Reshaping a nanobody against a GrpB family protein

The nanobody covers a mostly helical surface of a GrpB family protein, where exposed aromatic and aliphatic side chains lie among charged ones, with loops at the edges.

Target sequence: MKQVMIVPYDSIWQHLYIGEKKRVLQKLKNISGIHHIGSTAVPGMDARATIDIAVEVKRDIEALELAELGYYLICQEPRYKVYATKDHQFHLFVYNEADEELLKRIKLRDYFRTFSSERDRYSTFKWELARIYPFDFSSYKRARDIFLTVVEVKAMNWNELSEIQKLG

Starting nanobody sequence: QVKLQQSGGGLVQPGGSLRLSCAASESIFDGDSMGWYRQAPGNQRELVATIFFGVFINYADSVKGRFTISRDNAKNTVYLQMNNLEPGDTAVYYCNLVRFPSRGRYDDYWGQGTQVTVSS

Predicted complex (target, then binder):
């Protein structure tokens, strides 16, 4: 049974994303947006060390093109497909352009980038979940998703336009 | 360093109720995880319920809908309300507090155990 493994934030994650982004964009020409999402996109957030990448497309990507990049379909949801490399170092989430669920994931990422106390609470929560569900990824994921639903409400109520103008 | 003092166990008939209490010797912080585990003879200690950041609650599937965990930070106490008890709930129940002093490290503290026996 695979252990649920949380590790401290590693700045290499940003470099891994940048390198993979270049590789993906060089091969796949129908991408209208590409984003680093998930916990590895938040400096200082402890996480499982999988780099989550979201792409926005006008047309679905051919499975052959993804396989040539080493990506294989692992999950299909109503709003997106997920492909992973064999070692699960990278997960590629394929969305239609401007998908509402993707926009929420981006806003959640930006919320955690902005509010370090929320980031640290989520990091600590993930360590606790890995402690109580060390070999039960399904239970780990279920509890984590409930936590994130609560944070998502906070992130959606956050006045992002005002904060973007200040950072600007 | 943190000492956990448990109370509230005993013998009860099937369908009955018990409330377990666990008082900490020190202040409980929002970042502490508190919970209940149980161990029947010959079995591993198993998770019953946890409460974290005051509102993030997890229950074992076997107790959902029957047990309720709560905590009172002003009294440094966590509770387990156990309703509709079944013979399979018979076990020693242990209170647990987990404190996270730094990344990837935790200290855990255990109460002395409280016997709960459900028999006809």
């Amino acid at each position: 049974m695979k252990q649920v493994m949380i590790v401290p934030y590693d700045s290499i994650w940003q470099h891994l994303y940048i390198g993979e982004k270049k590789r993906v964009l060089q091969k796949l020409k129908n991408i209208s947006g590409i984003h680093h999402i998930g916990s590895t996109a938040v400096p200082g957030m402890d996480a499982r060390a999988t780099i989550d990448i979201a792409v926005e497309v006008k047309r679905d990507i051919e499975a052959l093109e993804l396989a040539e990049l080493g990506y294989y379909l692992i999950c299909q949801e109503p709003r997106y497909k997920v492909y992973a490399t064999k070692d699960h170092q990278f997960h590629l989430f394929v969305y239609n352009e401007a998908d509402e669920e993707l926009l929420k994931r981006i806003k959640l990422r930006d919320y955690f980038r902005t509010f370090s106390s929320e980031r640290d609470r989520y990091s600590t929560f993930k360590w606790e979940l890995a402690r109580i569900y060390p070999f039960d990824f399904s239970s780990y994921k279920r509890a984590r998703d409930i936590f994130l639903t609560v944070v998502e409400v906070k992130a959606m109520n956050w006045n992002e336009l005002s904060e973007i103008q200040k950072l600007g | 360093q943190v000492k956990l003092q448990q109370s509230g166990g005993g013998l009860v008939q099937p369908g009955g109720s018990l409330r377990l209490s666990c008082a900490a010797s020190e202040s409980i912080f929002d970042g502490d995880s508190m919970g209940w585990y149980r161990q029947a003879p010959g079995n591993q200690r198993e998770l019953v319920a946890t409460i974290f950041f005051g509102v993030f609650i997890n229950y074992a599937d076997s107790v959902k809908g029957r047990f309720t965990i709560s905590r009172d930070n002003a009294k440094n106490t966590v509770y387990l309300q156990m309703n509709n008890l079944e013979p399979g709930d018979t076990a020693v129940y242990y209170c647990n507090l987990v404190r996270f002093p730094s990344r990837g490290r935790y200290d855990d503290y255990w109460g002395q155990g409280t016997q709960v026996t459900v028999s006809s």

Residues are numbered sequentially along each chain, not by an antibody scheme. Every structure here, and every gain, loss or tie, is a computed estimate rather than a measurement.

At the start, the binder's CDR2 loop lays F52, F53 and F56 over target R121, T124, F125, E128, F147 and V150. Binder S33 in CDR1 hydrogen-bonds to target E128, and CDR3 reaches target D46, W127 and R131. Each variant is built on the best design so far and compared with it. All swaps are in the binder.

V98L, in CDR3, is predicted to diminish binding. The valine rests against target R131, while the leucine variant has no reliable modelled placement. A longer side chain may not fit here, and valine stays.

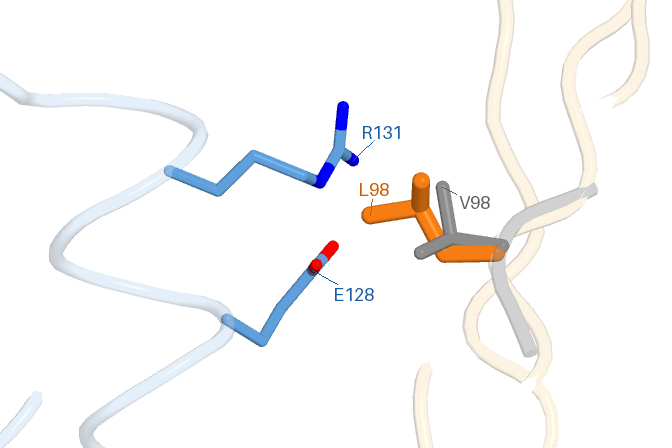
V98L overlaid on the earlier pose near target E128 and R131, with the old side chain gray, the new one orange and target residues blue. Here and below, any dashes link polar atoms that lie close in one sampled model; the text follows the consensus of the predictions, so the two can differ.

R103L, also in CDR3, leaves predicted binding about level. Arginine forms a salt bridge with target D46 and a hydrogen bond to the backbone of target G44. Leucine gives up both and leans on target D46 and S123, while binder F100 loses touch with target W127. The polar bonds appear dispensable, but with no gain the swap is not kept.

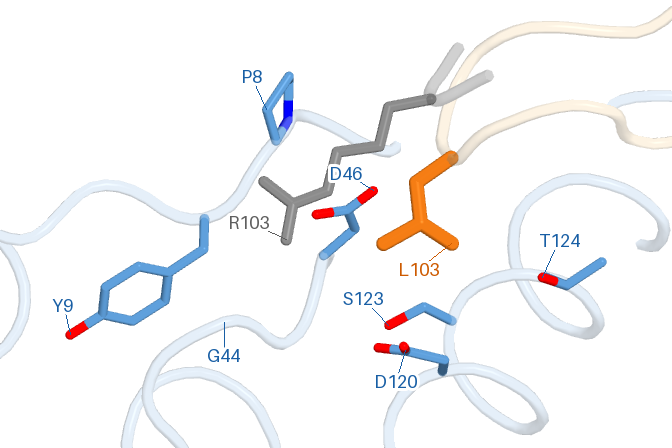
R103L among target residues including G44, D46 and S123.

S33Y is computed to be unfavorable. The small serine sits against target E128 and hydrogen-bonds to it, and with tyrosine the complex cannot be modelled with confidence. Tyrosine also has a hydroxyl, but its ring probably needs more room than is available.

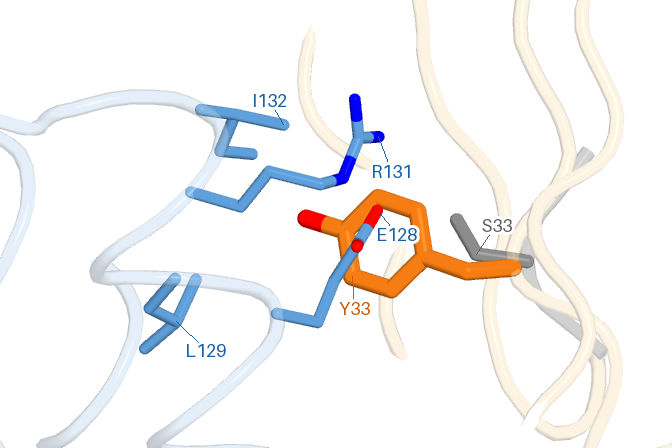
S33Y overlaid on the earlier pose beside target E128, L129, R131 and I132.

R103K+G104W ranks lower. Lysine keeps the positive charge facing target D46, while tryptophan adds bulk where the CDR3 glycine only grazes target W127. The resulting pose is uncertain. Since leucine is tolerated at 103, the loss of glycine is a plausible cause, though the pair cannot prove it.

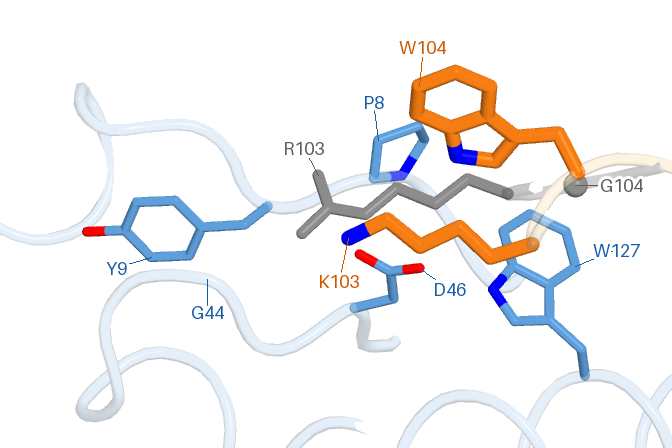
R103K+G104W near target G44, D46 and W127.

For F52R+R103Y, the model predicts diminished binding. The pair puts a charge where phenylalanine meets target T124, F125 and E128, and removes the salt bridge to target D46. No dependable pose emerges to separate these effects, and the starting design remains the best so far.

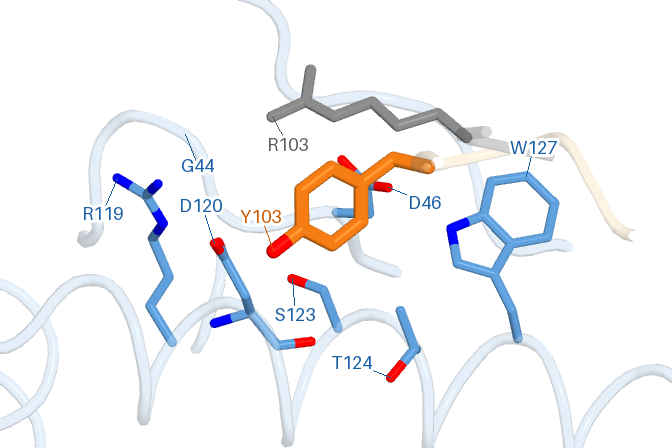
R103Y with nearby target residues including D46, D120 and W127.

F100W, in CDR3, is predicted to boost binding. Phenylalanine lies against target T124, W127 and E128. Tryptophan keeps those contacts, extends to target R131 and hydrogen-bonds to E128, while binder R103 gains a salt bridge to target D120. The larger ring with its NH donor seems well suited to a site that offers both packing surface and a carboxylate. W100 is carried forward.

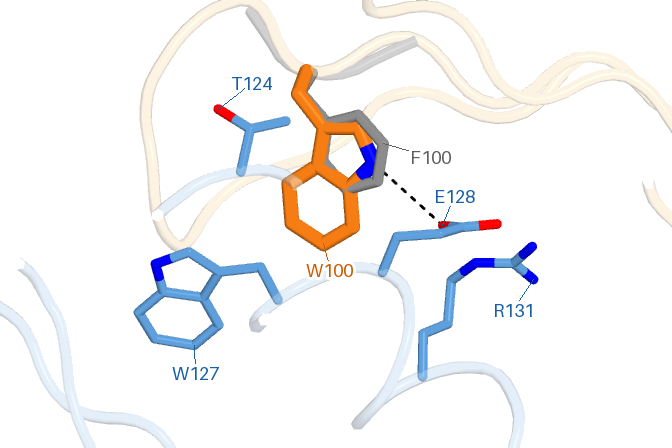
F100W against target T124, W127, E128 and R131.

F53L ranks lower than this new best design. In the W100 background, the CDR2 phenylalanine touches target R121, F125 and F147, whereas leucine misses F125. An aromatic ring probably spans this patch better, so it is retained.

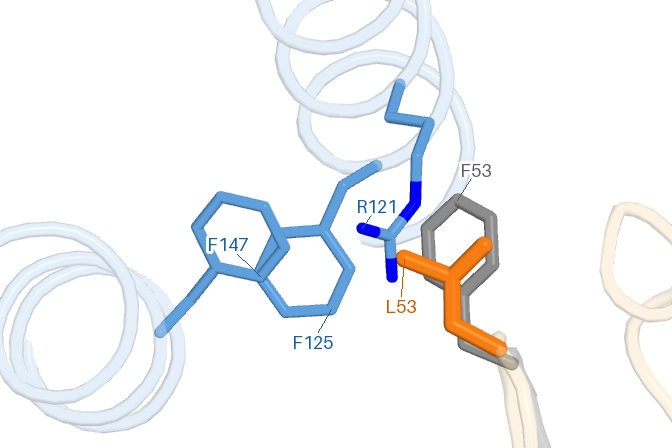
F53L beside target R121, F125 and F147.

The CDR2 pair F52N+V55E is computed to be favorable. Asparagine keeps contact with target F125 but lets go of T124 and E128. Glutamate brushes target R121, where valine had no steady partner. Binder N58 also meets target I132, and W100 loses its hydrogen bond. An acid near R121 could help, but the contacts do not clearly explain the gain or assign it to either swap. Both are kept.

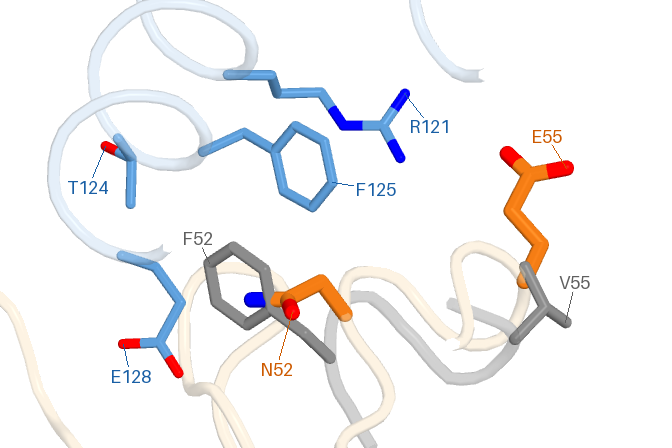
F52N+V55E near target R121, T124, F125 and E128.

V98D+G104Y is predicted to diminish binding sharply. Aspartate replaces the valine against target R131, tyrosine replaces the glycine by target W127, and the model finds no convincing arrangement. Opposite charges are evidently no guarantee of a good fit, although either swap could be responsible.

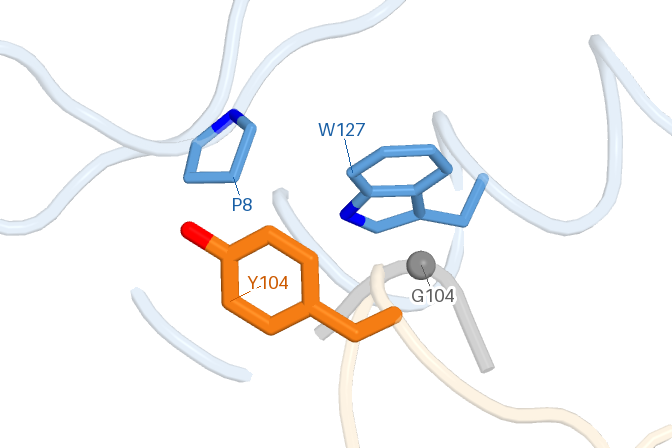
G104Y overlaid on the earlier pose near target P8 and W127.

F53L, now in the design carrying N52 and E55, ranks far lower. The ring's contacts with target R121, F125 and F147 give way to an unreliable pose, which again suggests that leucine cannot substitute for it.

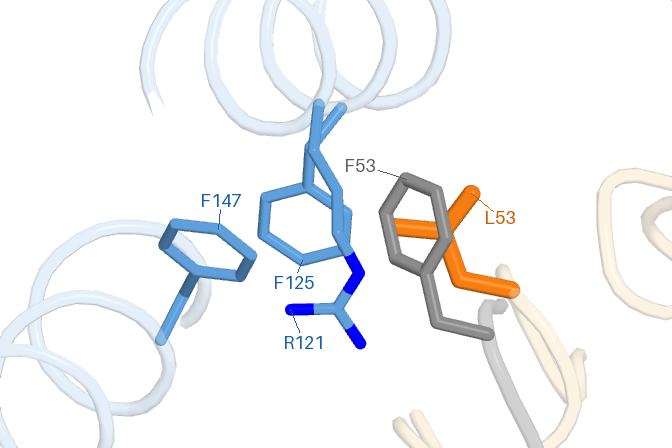
F53L with target R121, F125 and F147.

F53H+R103M is computed to be strongly unfavorable. Histidine puts a smaller, more polar ring on that same patch, and methionine cannot make arginine's bonds to target G44 and D46. The pose is too uncertain to interpret, but the single swaps so far make position 53 the likelier cause.

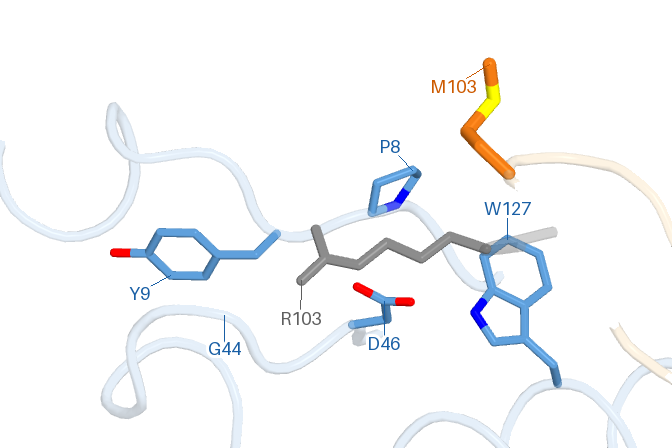
R103M overlaid on the earlier pose near target G44, D46 and W127.

With N52I, the design ranks higher. Asparagine touches only target F125, while isoleucine also reaches E128. Binder F53 adds target T124, and W100 recovers its hydrogen bond to E128, although N58 leaves target I132 and R103 loses its bond to G44. A compact hydrophobic side chain seems to fill this space while letting its neighbors settle. This becomes the best design so far.

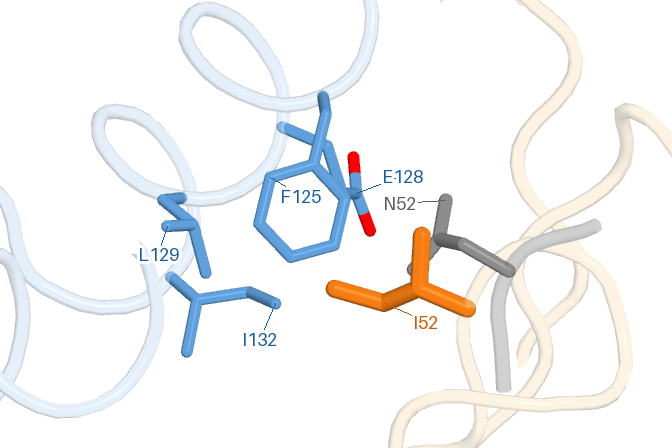
N52I beside target F125, E128, L129 and I132.

In the I52 background, F53L brings a large drop in predicted binding. Leucine holds target R121, T124 and F125 but loses F147. Elsewhere, binder S33 loses its hydrogen bond to E128, T50 leaves I132 and W100 leaves R131. New hydrogen bonds from binder N58 to target Y133 and from R103 to G44 do not compensate, and R103 approaches the like-charged target R119. The ring may help seat the whole interface, and it stays.

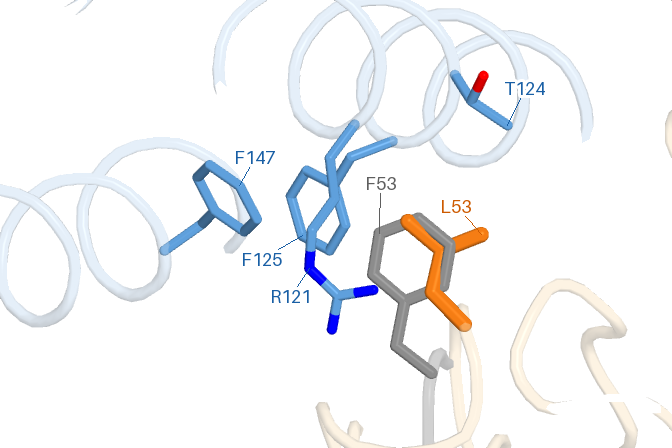
F53L against target R121, T124, F125 and F147.

I52F+N58A ranks much lower. Phenylalanine keeps target F125 and E128 and adds I132. At 58, asparagine's faint contacts with target L129, Y133 and A143 shrink to Y133 alone. Meanwhile binder F53 loses target F147, and F56 loses V150. The bulkier residue at 52 may displace CDR2 from its hydrophobic patch, but the alanine could contribute too. Neither swap is kept.

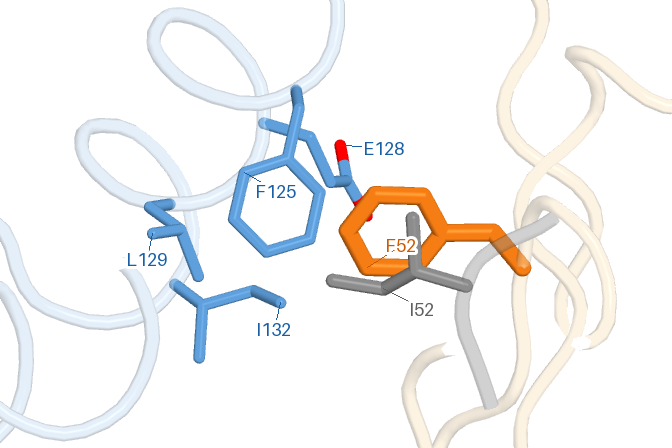
I52F near target F125, E128, L129 and I132.

R103G is computed to be roughly neutral. Arginine touches target P8 and forms a salt bridge with D46, while glycine only skims D46 and W127. As with leucine, losing the charge costs little, perhaps because a salt bridge at the rim competes with water. R103 remains.

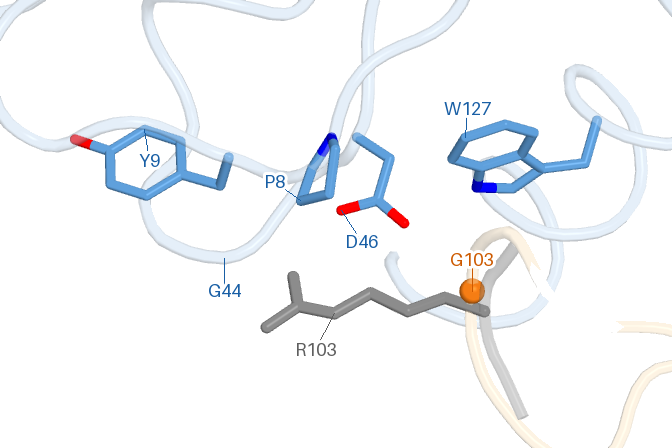
R103G near target P8, D46 and W127.

The best design overall carries F52I+V55E+F100W relative to the start and ranks far higher. In its confidently modelled interface, binder E55 forms a salt bridge with target R121.

Final nanobody sequence: QVKLQQSGGGLVQPGGSLRLSCAASESIFDGDSMGWYRQAPGNQRELVATIIFGEFINYADSVKGRFTISRDNAKNTVYLQMNNLEPGDTAVYYCNLVRWPSRGRYDDYWGQGTQVTVSS

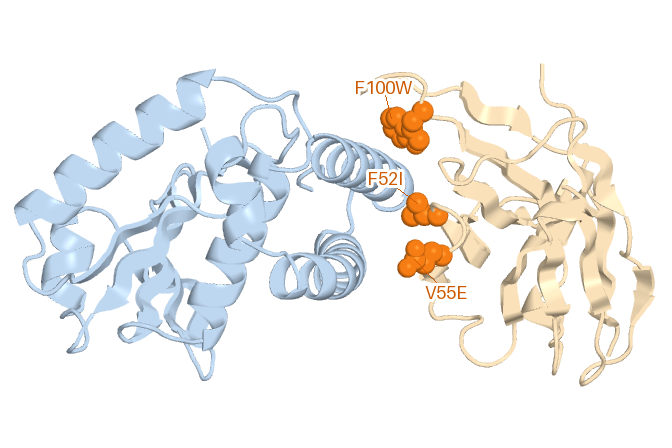
The final complex, with the target pale blue, the binder pale orange and side chains that differ from the start as orange spheres.

The predictions favor a binder that covers target F125, F147 and V150 with hydrophobic CDR2 side chains. Phenylalanine at 53 is the best-supported requirement, with isoleucine preferred over asparagine at 52, and F56 contributing contacts though never varied. Target E128 is served by a small serine at 33 and a tryptophan at 100, which also covers W127 and R131. Valine suits 98, and glutamate at 55 complements target R121, although its benefit is not isolated. Position 103 tolerates leucine or glycine despite its salt bridge. The models argue against leucine at 53, extra bulk at 33 or 98 and, less certainly because they come only in pairs, large aromatics in place of G104.